The starting design is an antibody Fv modelled against a DUF1659 domain-containing protein from Eubacteriales, where it lies along a target helix and the loop that follows it. Structures and binding effects are all computational predictions, with no experimental measurement behind them.

Target sequence: MAVVSTPVSSALSIKFKAGIDSKGKDIIKSKKFSNVKVTAAPDKLLEIGTALGSLLKNEFVSVERTDDSVLVNE

Starting design: VH: QVQLVQSGAEVKKPGASVKVSCKAFGYNFKTHLIHWVRQAPGQGLEWVGWILALFGKKNYAQKFQGRVTMTRDTSISTAYMELSRLRSDDTAVYYCARRNNYTNGLDIWGQGTMVTVSS VL: DIQMTQSPSSVSASVGDRVTIACRASESIDNDLNWYQQRPGKAPQLLIYAASRLHSGVPSRFSGSGSGTDFTLTINSLQPEDFATYYCQQGDPNSVTFGGGTKLEIK

Modelled complex:
Amino acid sequence: MAVVSTPVSSALSIKFKAGIDSKGKDIIKSKKFSNVKVTAAPDKLLEIGTALGSLLKNEFVSVERTDDSVLVNE
Amino acid sequence: QVQLVQSGAEVKKPGASVKVSCKAFGYNFKTHLIHWVRQAPGQGLEWVGWILALFGKKNYAQKFQGRVTMTRDTSISTAYMELSRLRSDDTAVYYCARRNNYTNGLDIWGQGTMVTVSS
Amino acid sequence: DIQMTQSPSSVSASVGDRVTIACRASESIDNDLNWYQQRPGKAPQLLIYAASRLHSGVPSRFSGSGSGTDFTLTINSLQPEDFATYYCQQGDPNSVTFGGGTKLEIK
Repeated sequence: MAVVSTPVSSALSIKFKAGIDSKGKDIIKSKKFSNVKVTAAPDKLLEIGTALGSLLKNEFVSVERTDDSVLVNE
Repeated sequence: QVQLVQSGAEVKKPGASVKVSCKAFGYNFKTHLIHWVRQAPGQGLEWVGWILALFGKKNYAQKFQGRVTMTRDTSISTAYMELSRLRSDDTAVYYCARRNNYTNGLDIWGQGTMVTVSS
Repeated sequence: DIQMTQSPSSVSASVGDRVTIACRASESIDNDLNWYQQRPGKAPQLLIYAASRLHSGVPSRFSGSGSGTDFTLTINSLQPEDFATYYCQQGDPNSVTFGGGTKLEIK
């Protein structure tokens, strides 16, 4: 029995600086966009996430992708 | 290498329209705002609006609502600003400028396009 | 709409002088304040972003300070090439505004 990892959902997160905490460390927050196609290419996600980040007044940090998969026997 | 190159000077009569182009080089045009800023002779900078190339999302200064249209063609990395129903106080240099995503400043400016509106 | 008020509207100074230019926002903009230099006949150039950070290639004689509503641009040891007009700008993409400008003339 071979176990396979089957993608079922993906999400895009934009990270940005949202101030400084009491210890002087940057506060990083994110904005999450669900319902991203599991087949979406990383370069297209980076492009989309970067463009969405340009609409924020905050300093842009990064674009991140989260993928969920199920483990099944095949 | 990163630069914005604008179309040439225009002379128009009152009531006409003008369309200024701004071609981007050396960066990903789709992921940045292009701002349009004008400067009447001897005057300060006045924000007209911006366009985000990937989505075509626009934001216009209220003064220009109904008279300005911003568009782009991502296949040639070019933004456009069209101003209609021109009047003499629209005489100005029109700049395009890129907003840097990491600094949020307008870090690259076009050379400017002089638009003269005279009868 | 956030109003950006610059003062003075013009200043005359000599080479080597220290010049300070003020910018006031009608409401708090935290540190979202940019400064631009425009030399005669040229497009503006980014000088300072985030109120106090020098843009790449800007000489260290330029500095910015402030947060909230009150901001300053300081030029230490004024040079002939600093003859220009200076603009502040609040850069929130929802409400972009420039200050009225400060013209710096060399005596």

Binder residues carry the prefix VH or VL and are numbered sequentially along each chain, not by an antibody scheme. In CDR-H1, VH Asn28, Lys30 and Thr31 gather around target Glu47 on the helix. In CDR-H2, VH Trp50, Leu52, Leu54 and Phe55 cover the hydrophobic face formed by target Ile48, Ala51, Leu52 and Leu55. CDR-H3 and CDR-L3 meet the target loop from Leu56 to Phe60. Each mutant is made from, and compared with, the best design so far, called the working design.

After mutation of VH threonine 31 to tryptophan, the binder is predicted to hold the target more loosely than the starting design does. The threonine rests against target Glu47 and Thr50, whereas the mutant cannot be placed reliably. An indole may be too large for a site so close to the helix.

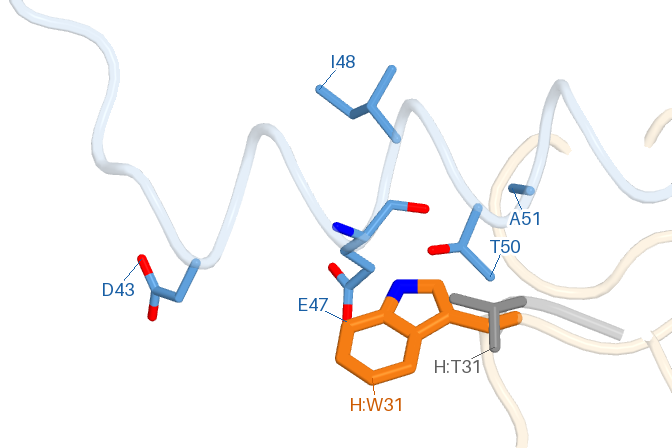
VH threonine 31 to tryptophan is overlaid on the earlier pose near target Glu47, Thr50 and Ala51, with the old side chain gray, the new one orange and target residues blue. Throughout, dashed lines are the polar contacts of just the one model drawn; the text goes by what most predictions agree on, which may be fewer bonds.

With VH arginine 99 to tryptophan and VH tyrosine 102 to tryptophan, both in CDR-H3, binding is expected to decrease. VH Arg99 hydrogen-bonds to the backbone of target Ser54 and Leu56, and VH Tyr102 lies against target Phe60. The mutant has no dependable pose. Tryptophan is unlikely to reproduce the arginine's bonds, but either mutation could be responsible.

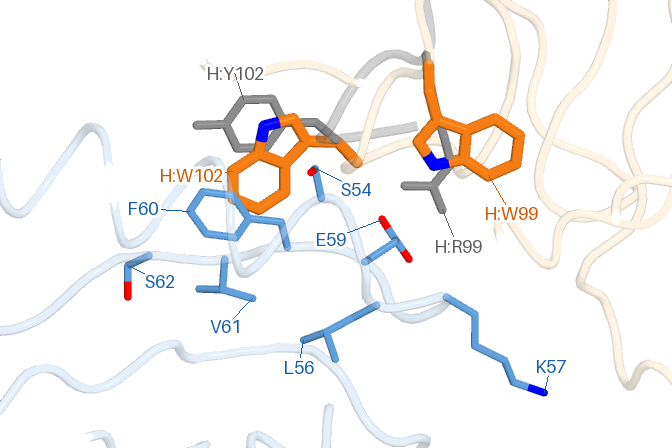
Tryptophans replacing VH Arg99 and Tyr102 are overlaid on the earlier pose near target Ser54, Leu56 and Phe60.

The mutant combining VH phenylalanine 55 to methionine and VH tyrosine 102 to alanine is predicted to be affinity-reducing. It removes one aromatic ring from target Ala51 and Leu52 and another from target Phe60, and its placement is uncertain. Lost hydrophobic packing is a plausible cause, although the two sites cannot be separated.

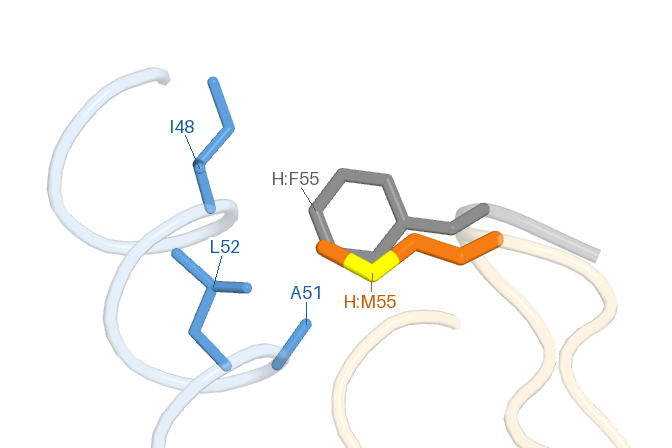
VH phenylalanine 55 to methionine is shown with target Ile48, Ala51 and Leu52.

After VH lysine 30 to threonine, the modelled hold on the target is looser. The lysine leans on target Glu47 and forms a salt bridge with it, while also lying near the like charge of target Lys44. The mutant's contacts are unresolved, but losing the bridge probably costs more than relieving the repulsion saves.

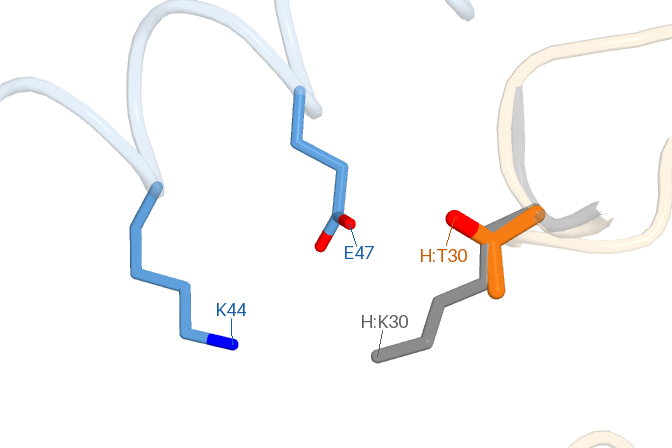
VH lysine 30 to threonine is superposed on the earlier pose beside target Lys44 and Glu47.

Once VH leucine 54 is changed to serine, binding is expected to fall. The leucine covers target Glu47, Ile48 and Ala51 on the helix. No trustworthy arrangement emerges for the mutant, whose small polar side chain would presumably leave this largely nonpolar patch uncovered.

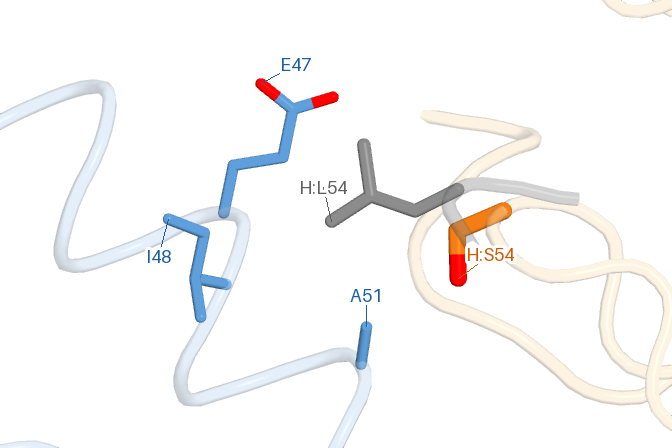
VH leucine 54 to serine is shown with target Glu47, Ile48 and Ala51.

VH lysine 30 to leucine is classed as reducing predicted affinity. Leucine could mimic the lysine's aliphatic stem but cannot pair with the carboxylate of target Glu47, and the mutant is not docked with confidence. Together with the threonine result, this suggests that the positive charge matters here.

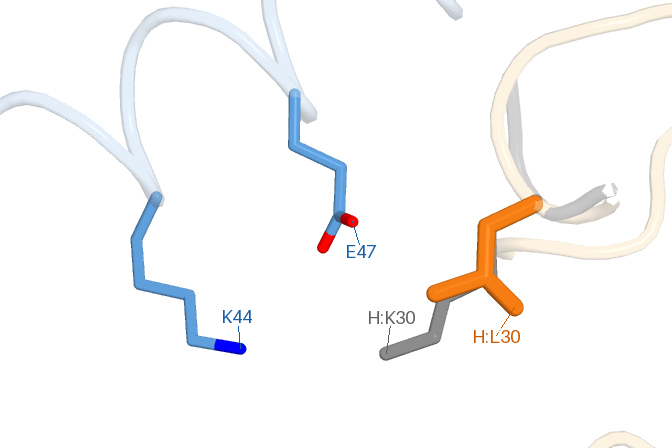
VH lysine 30 to leucine is superposed on the earlier pose beside target Lys44 and Glu47.

After VH leucine 54 to proline, the binder is predicted to grip less firmly, so the starting sequence remains the working design. The new contacts cannot be established. Like serine, proline lacks the leucine's reach toward target Ile48 and Ala51, and it may also distort CDR-H2.

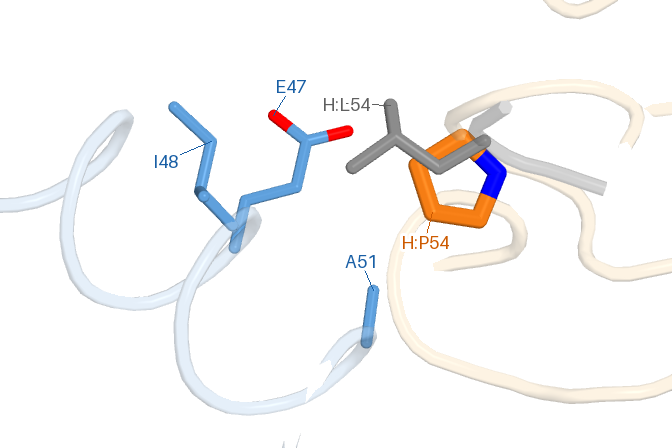
VH leucine 54 to proline is shown with target Glu47, Ile48 and Ala51.

With VH threonine 103 to isoleucine, binding is expected to increase greatly, and this mutant becomes the working design. The CDR-H3 threonine has no persistent target contact, and the isoleucine only grazes target Glu59. Elsewhere, VH Thr31 gains packing against target Ala51 and a hydrogen bond from its backbone to target Ser54, while VH Leu33 settles against that same serine. The direct contact hardly explains so large an effect; isoleucine may instead favor a loop conformation that seats CDR-H1 more closely.

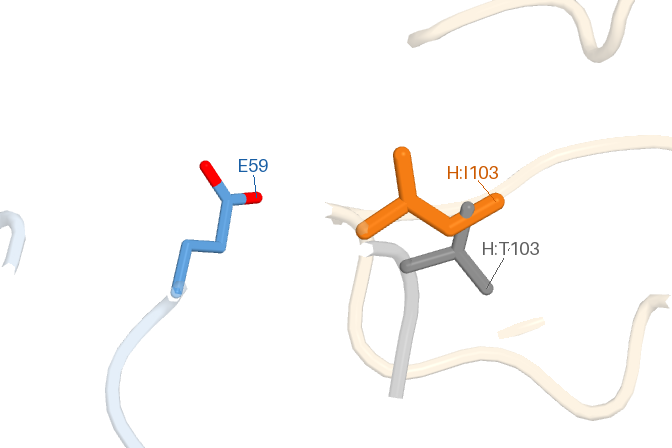
VH threonine 103 to isoleucine is shown with target Glu59.

The pairing of VH arginine 99 to threonine with VH tyrosine 102 to arginine is predicted to be strongly affinity-reducing. It replaces the side chains that bond to the backbone of target Ser54 and Leu56 and cover target Phe60, and no reliable complex results. An arginine further along the loop apparently does not compensate, though the cost of each mutation is unknown.

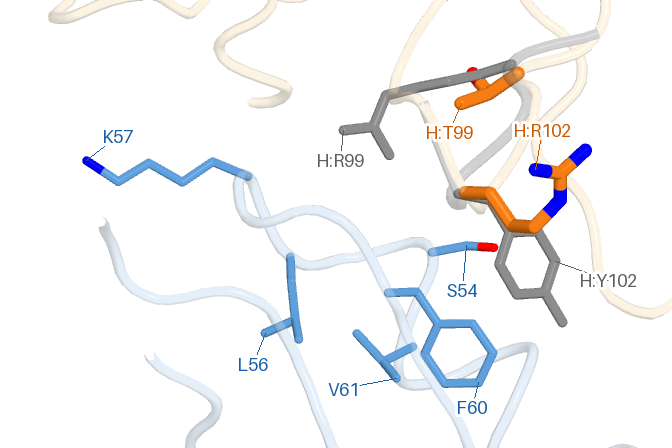
VH arginine 99 to threonine and tyrosine 102 to arginine are overlaid on the earlier pose near target Ser54, Leu56 and Phe60.

After VH histidine 32 to glutamine, the binder is predicted to hold the target more tightly, and the mutation is kept. The CDR-H1 histidine brushes target Ser54, and the glutamine lightly touches both target Thr50 and Ser54. A flexible amide may suit these hydroxyl-bearing helix residues, but such faint contacts leave the reason open.

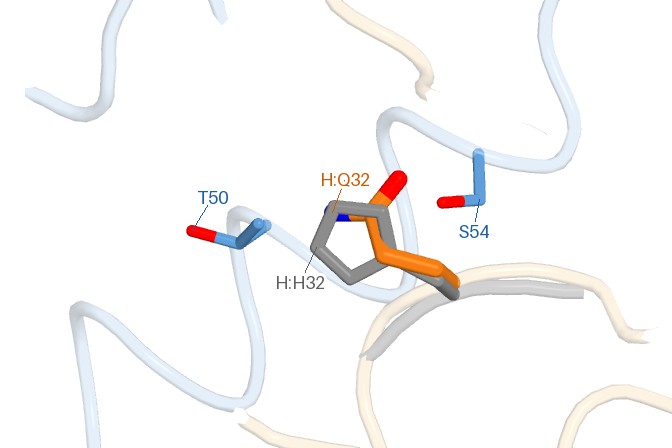
VH histidine 32 to glutamine is shown with target Thr50 and Ser54.

Once VH asparagine 104 is changed to proline, binding is expected to drop sharply. In the working design, this CDR-H3 asparagine hydrogen-bonds to the backbone of target Lys57 and Asn58 and rests against target Glu59. Proline retains only the packing. Target Lys57 gains a backbone hydrogen bond from VH Arg99 and a salt bridge with VL Asp30, but these do not rescue the mutant. The lost bonds may contribute, as may proline's constraint on the loop.

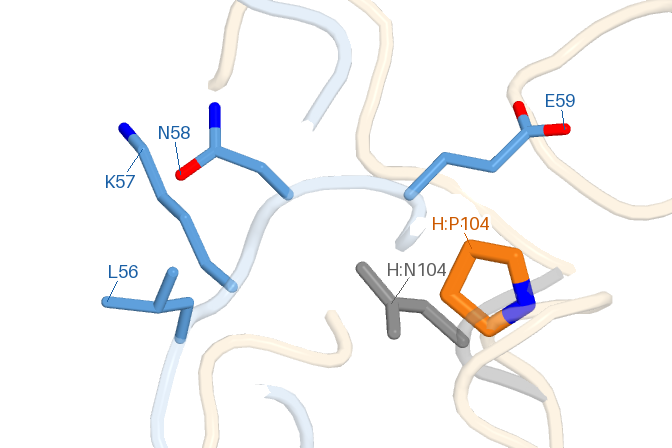
VH asparagine 104 to proline is shown with target Lys57, Asn58 and Glu59.

VL glycine 91 to glutamine, in CDR-L3, is computed to be affinity-neutral and is not adopted. The glycine makes no lasting contact, whereas the glutamine hydrogen-bonds to the backbone of target Lys57, and VL Asp30 and Asp32 gain salt bridges to that lysine. The added contacts bring no clear benefit, perhaps because polar groups must shed water to form them.

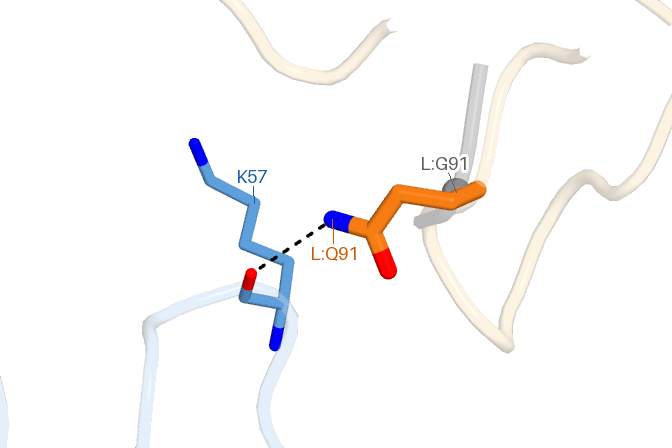
VL glycine 91 to glutamine is shown with target Lys57.

After VH arginine 99 to lysine and VL proline 93 to tryptophan, the modelled hold is about as tight as that of the working design, which stays unchanged. The lysine loses the arginine's bonds to the target backbone and finds no stable partner. The tryptophan keeps the proline's packing against target Leu56 and Lys57, and adds both packing against target Leu55 and a hydrogen bond to its backbone. VH Leu52 also reaches target Ser54. A gain may be cancelling a loss, but neither mutation is tested alone.

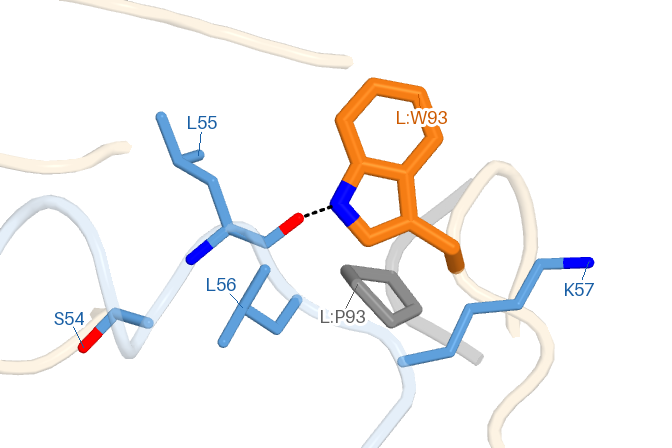
VL proline 93 to tryptophan is shown with target Leu55, Leu56 and Lys57.

With VL aspartate 30 to glycine, binding is expected to stay level, and the aspartate is retained. Neither residue at this CDR-L1 position engages the target consistently in this background, which fits the lack of effect.

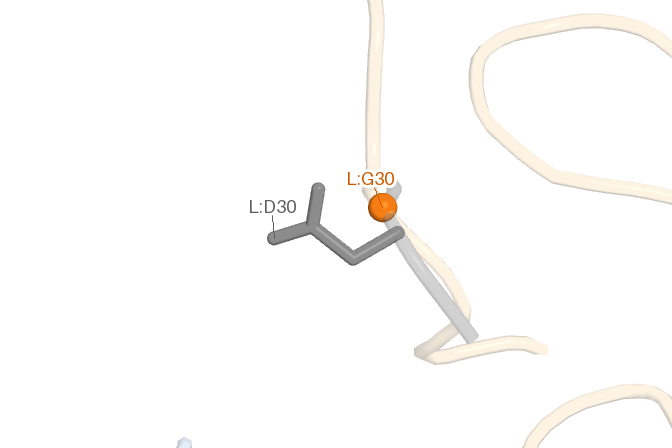
VL aspartate 30 to glycine is shown, with no target residue near enough to draw.

The mutant combining VH asparagine 104 to threonine and VL glycine 91 to glutamine is predicted to be affinity-enhancing, and both mutations join the working design. The threonine still lies against target Glu59 but gives up the hydrogen bonds to the backbone of target Lys57 and Asn58. The glutamine bonds to the backbone of target Lys57, while VL Asp30 and Asp32 form salt bridges with that lysine and VL Asp32 also packs against it. Because the glutamine alone is neutral, the threonine appears to help in its presence, possibly by leaving the lysine to VL. The threonine's effect on its own is unknown.

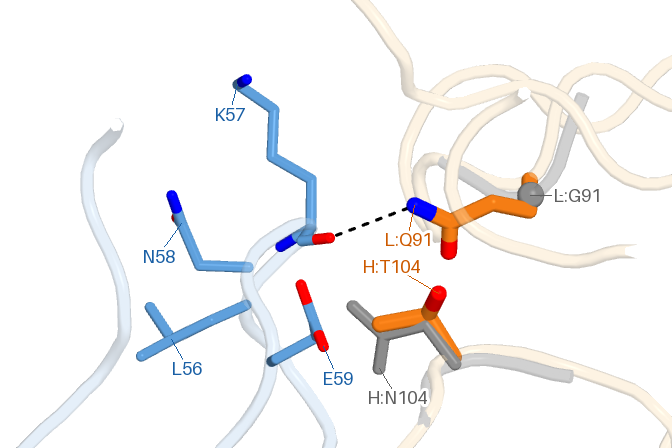
VH asparagine 104 to threonine and VL glycine 91 to glutamine are shown with target Lys57, Asn58 and Glu59.

After VH arginine 99 to glutamate and VL aspartate 92 to glutamate, the binder is predicted to hold the target far more loosely, and neither mutation is kept. The arginine bonds to the backbone of target Ser54 and Leu56, and the aspartate sits against target Lys57. The mutant cannot be positioned with confidence. A carboxylate facing backbone carbonyls is a likely problem, although the longer VL side chain may also contribute.

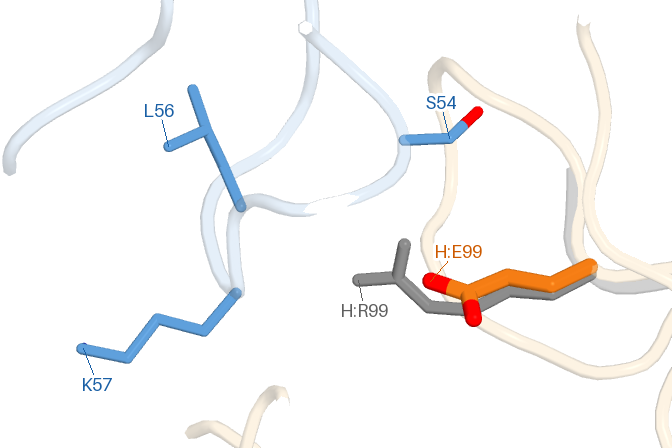
VH arginine 99 to glutamate is overlaid on the earlier pose near target Ser54, Leu56 and Lys57.

The best design overall carries VH histidine 32 to glutamine, VH threonine 103 to isoleucine, VH asparagine 104 to threonine and VL glycine 91 to glutamine. It is predicted to bind far better than the starting design, and its interface is modelled with confidence.

Final design: VH: QVQLVQSGAEVKKPGASVKVSCKAFGYNFKTQLIHWVRQAPGQGLEWVGWILALFGKKNYAQKFQGRVTMTRDTSISTAYMELSRLRSDDTAVYYCARRNNYITGLDIWGQGTMVTVSS VL: DIQMTQSPSSVSASVGDRVTIACRASESIDNDLNWYQQRPGKAPQLLIYAASRLHSGVPSRFSGSGSGTDFTLTINSLQPEDFATYYCQQQDPNSVTFGGGTKLEIK

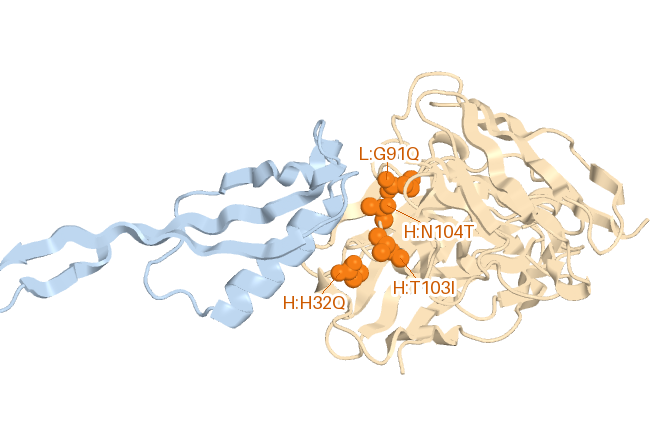
The final complex is shown with the target pale blue, the binder pale orange and the side chains that differ from the start as orange spheres.

Along the target helix, the predictions favor a positive charge at VH position 30 to pair with target Glu47, a compact residue at VH 31, and substantial hydrophobic side chains in CDR-H2, most clearly leucine at VH 54. Glutamine is preferred to histidine at VH 32. In CDR-H3, they favor isoleucine over threonine at VH 103, despite its minimal contact. They also support a long, positive side chain at VH 99 and tyrosine at VH 102 against target Phe60, though only through double mutants. In the final model, VH Asn101 also hydrogen-bonds to target Thr50, Ser54 and Phe60, a role that no mutant probes.

At the target loop, the favored arrangement pairs VH Thr104 with VL Gln91, with VL aspartates around target Lys57. The predictions argue against tryptophan at VH 31, uncharged replacements at VH 30, serine or proline at VH 54, and proline at VH 104, and more tentatively against removing the positive charge at VH 99.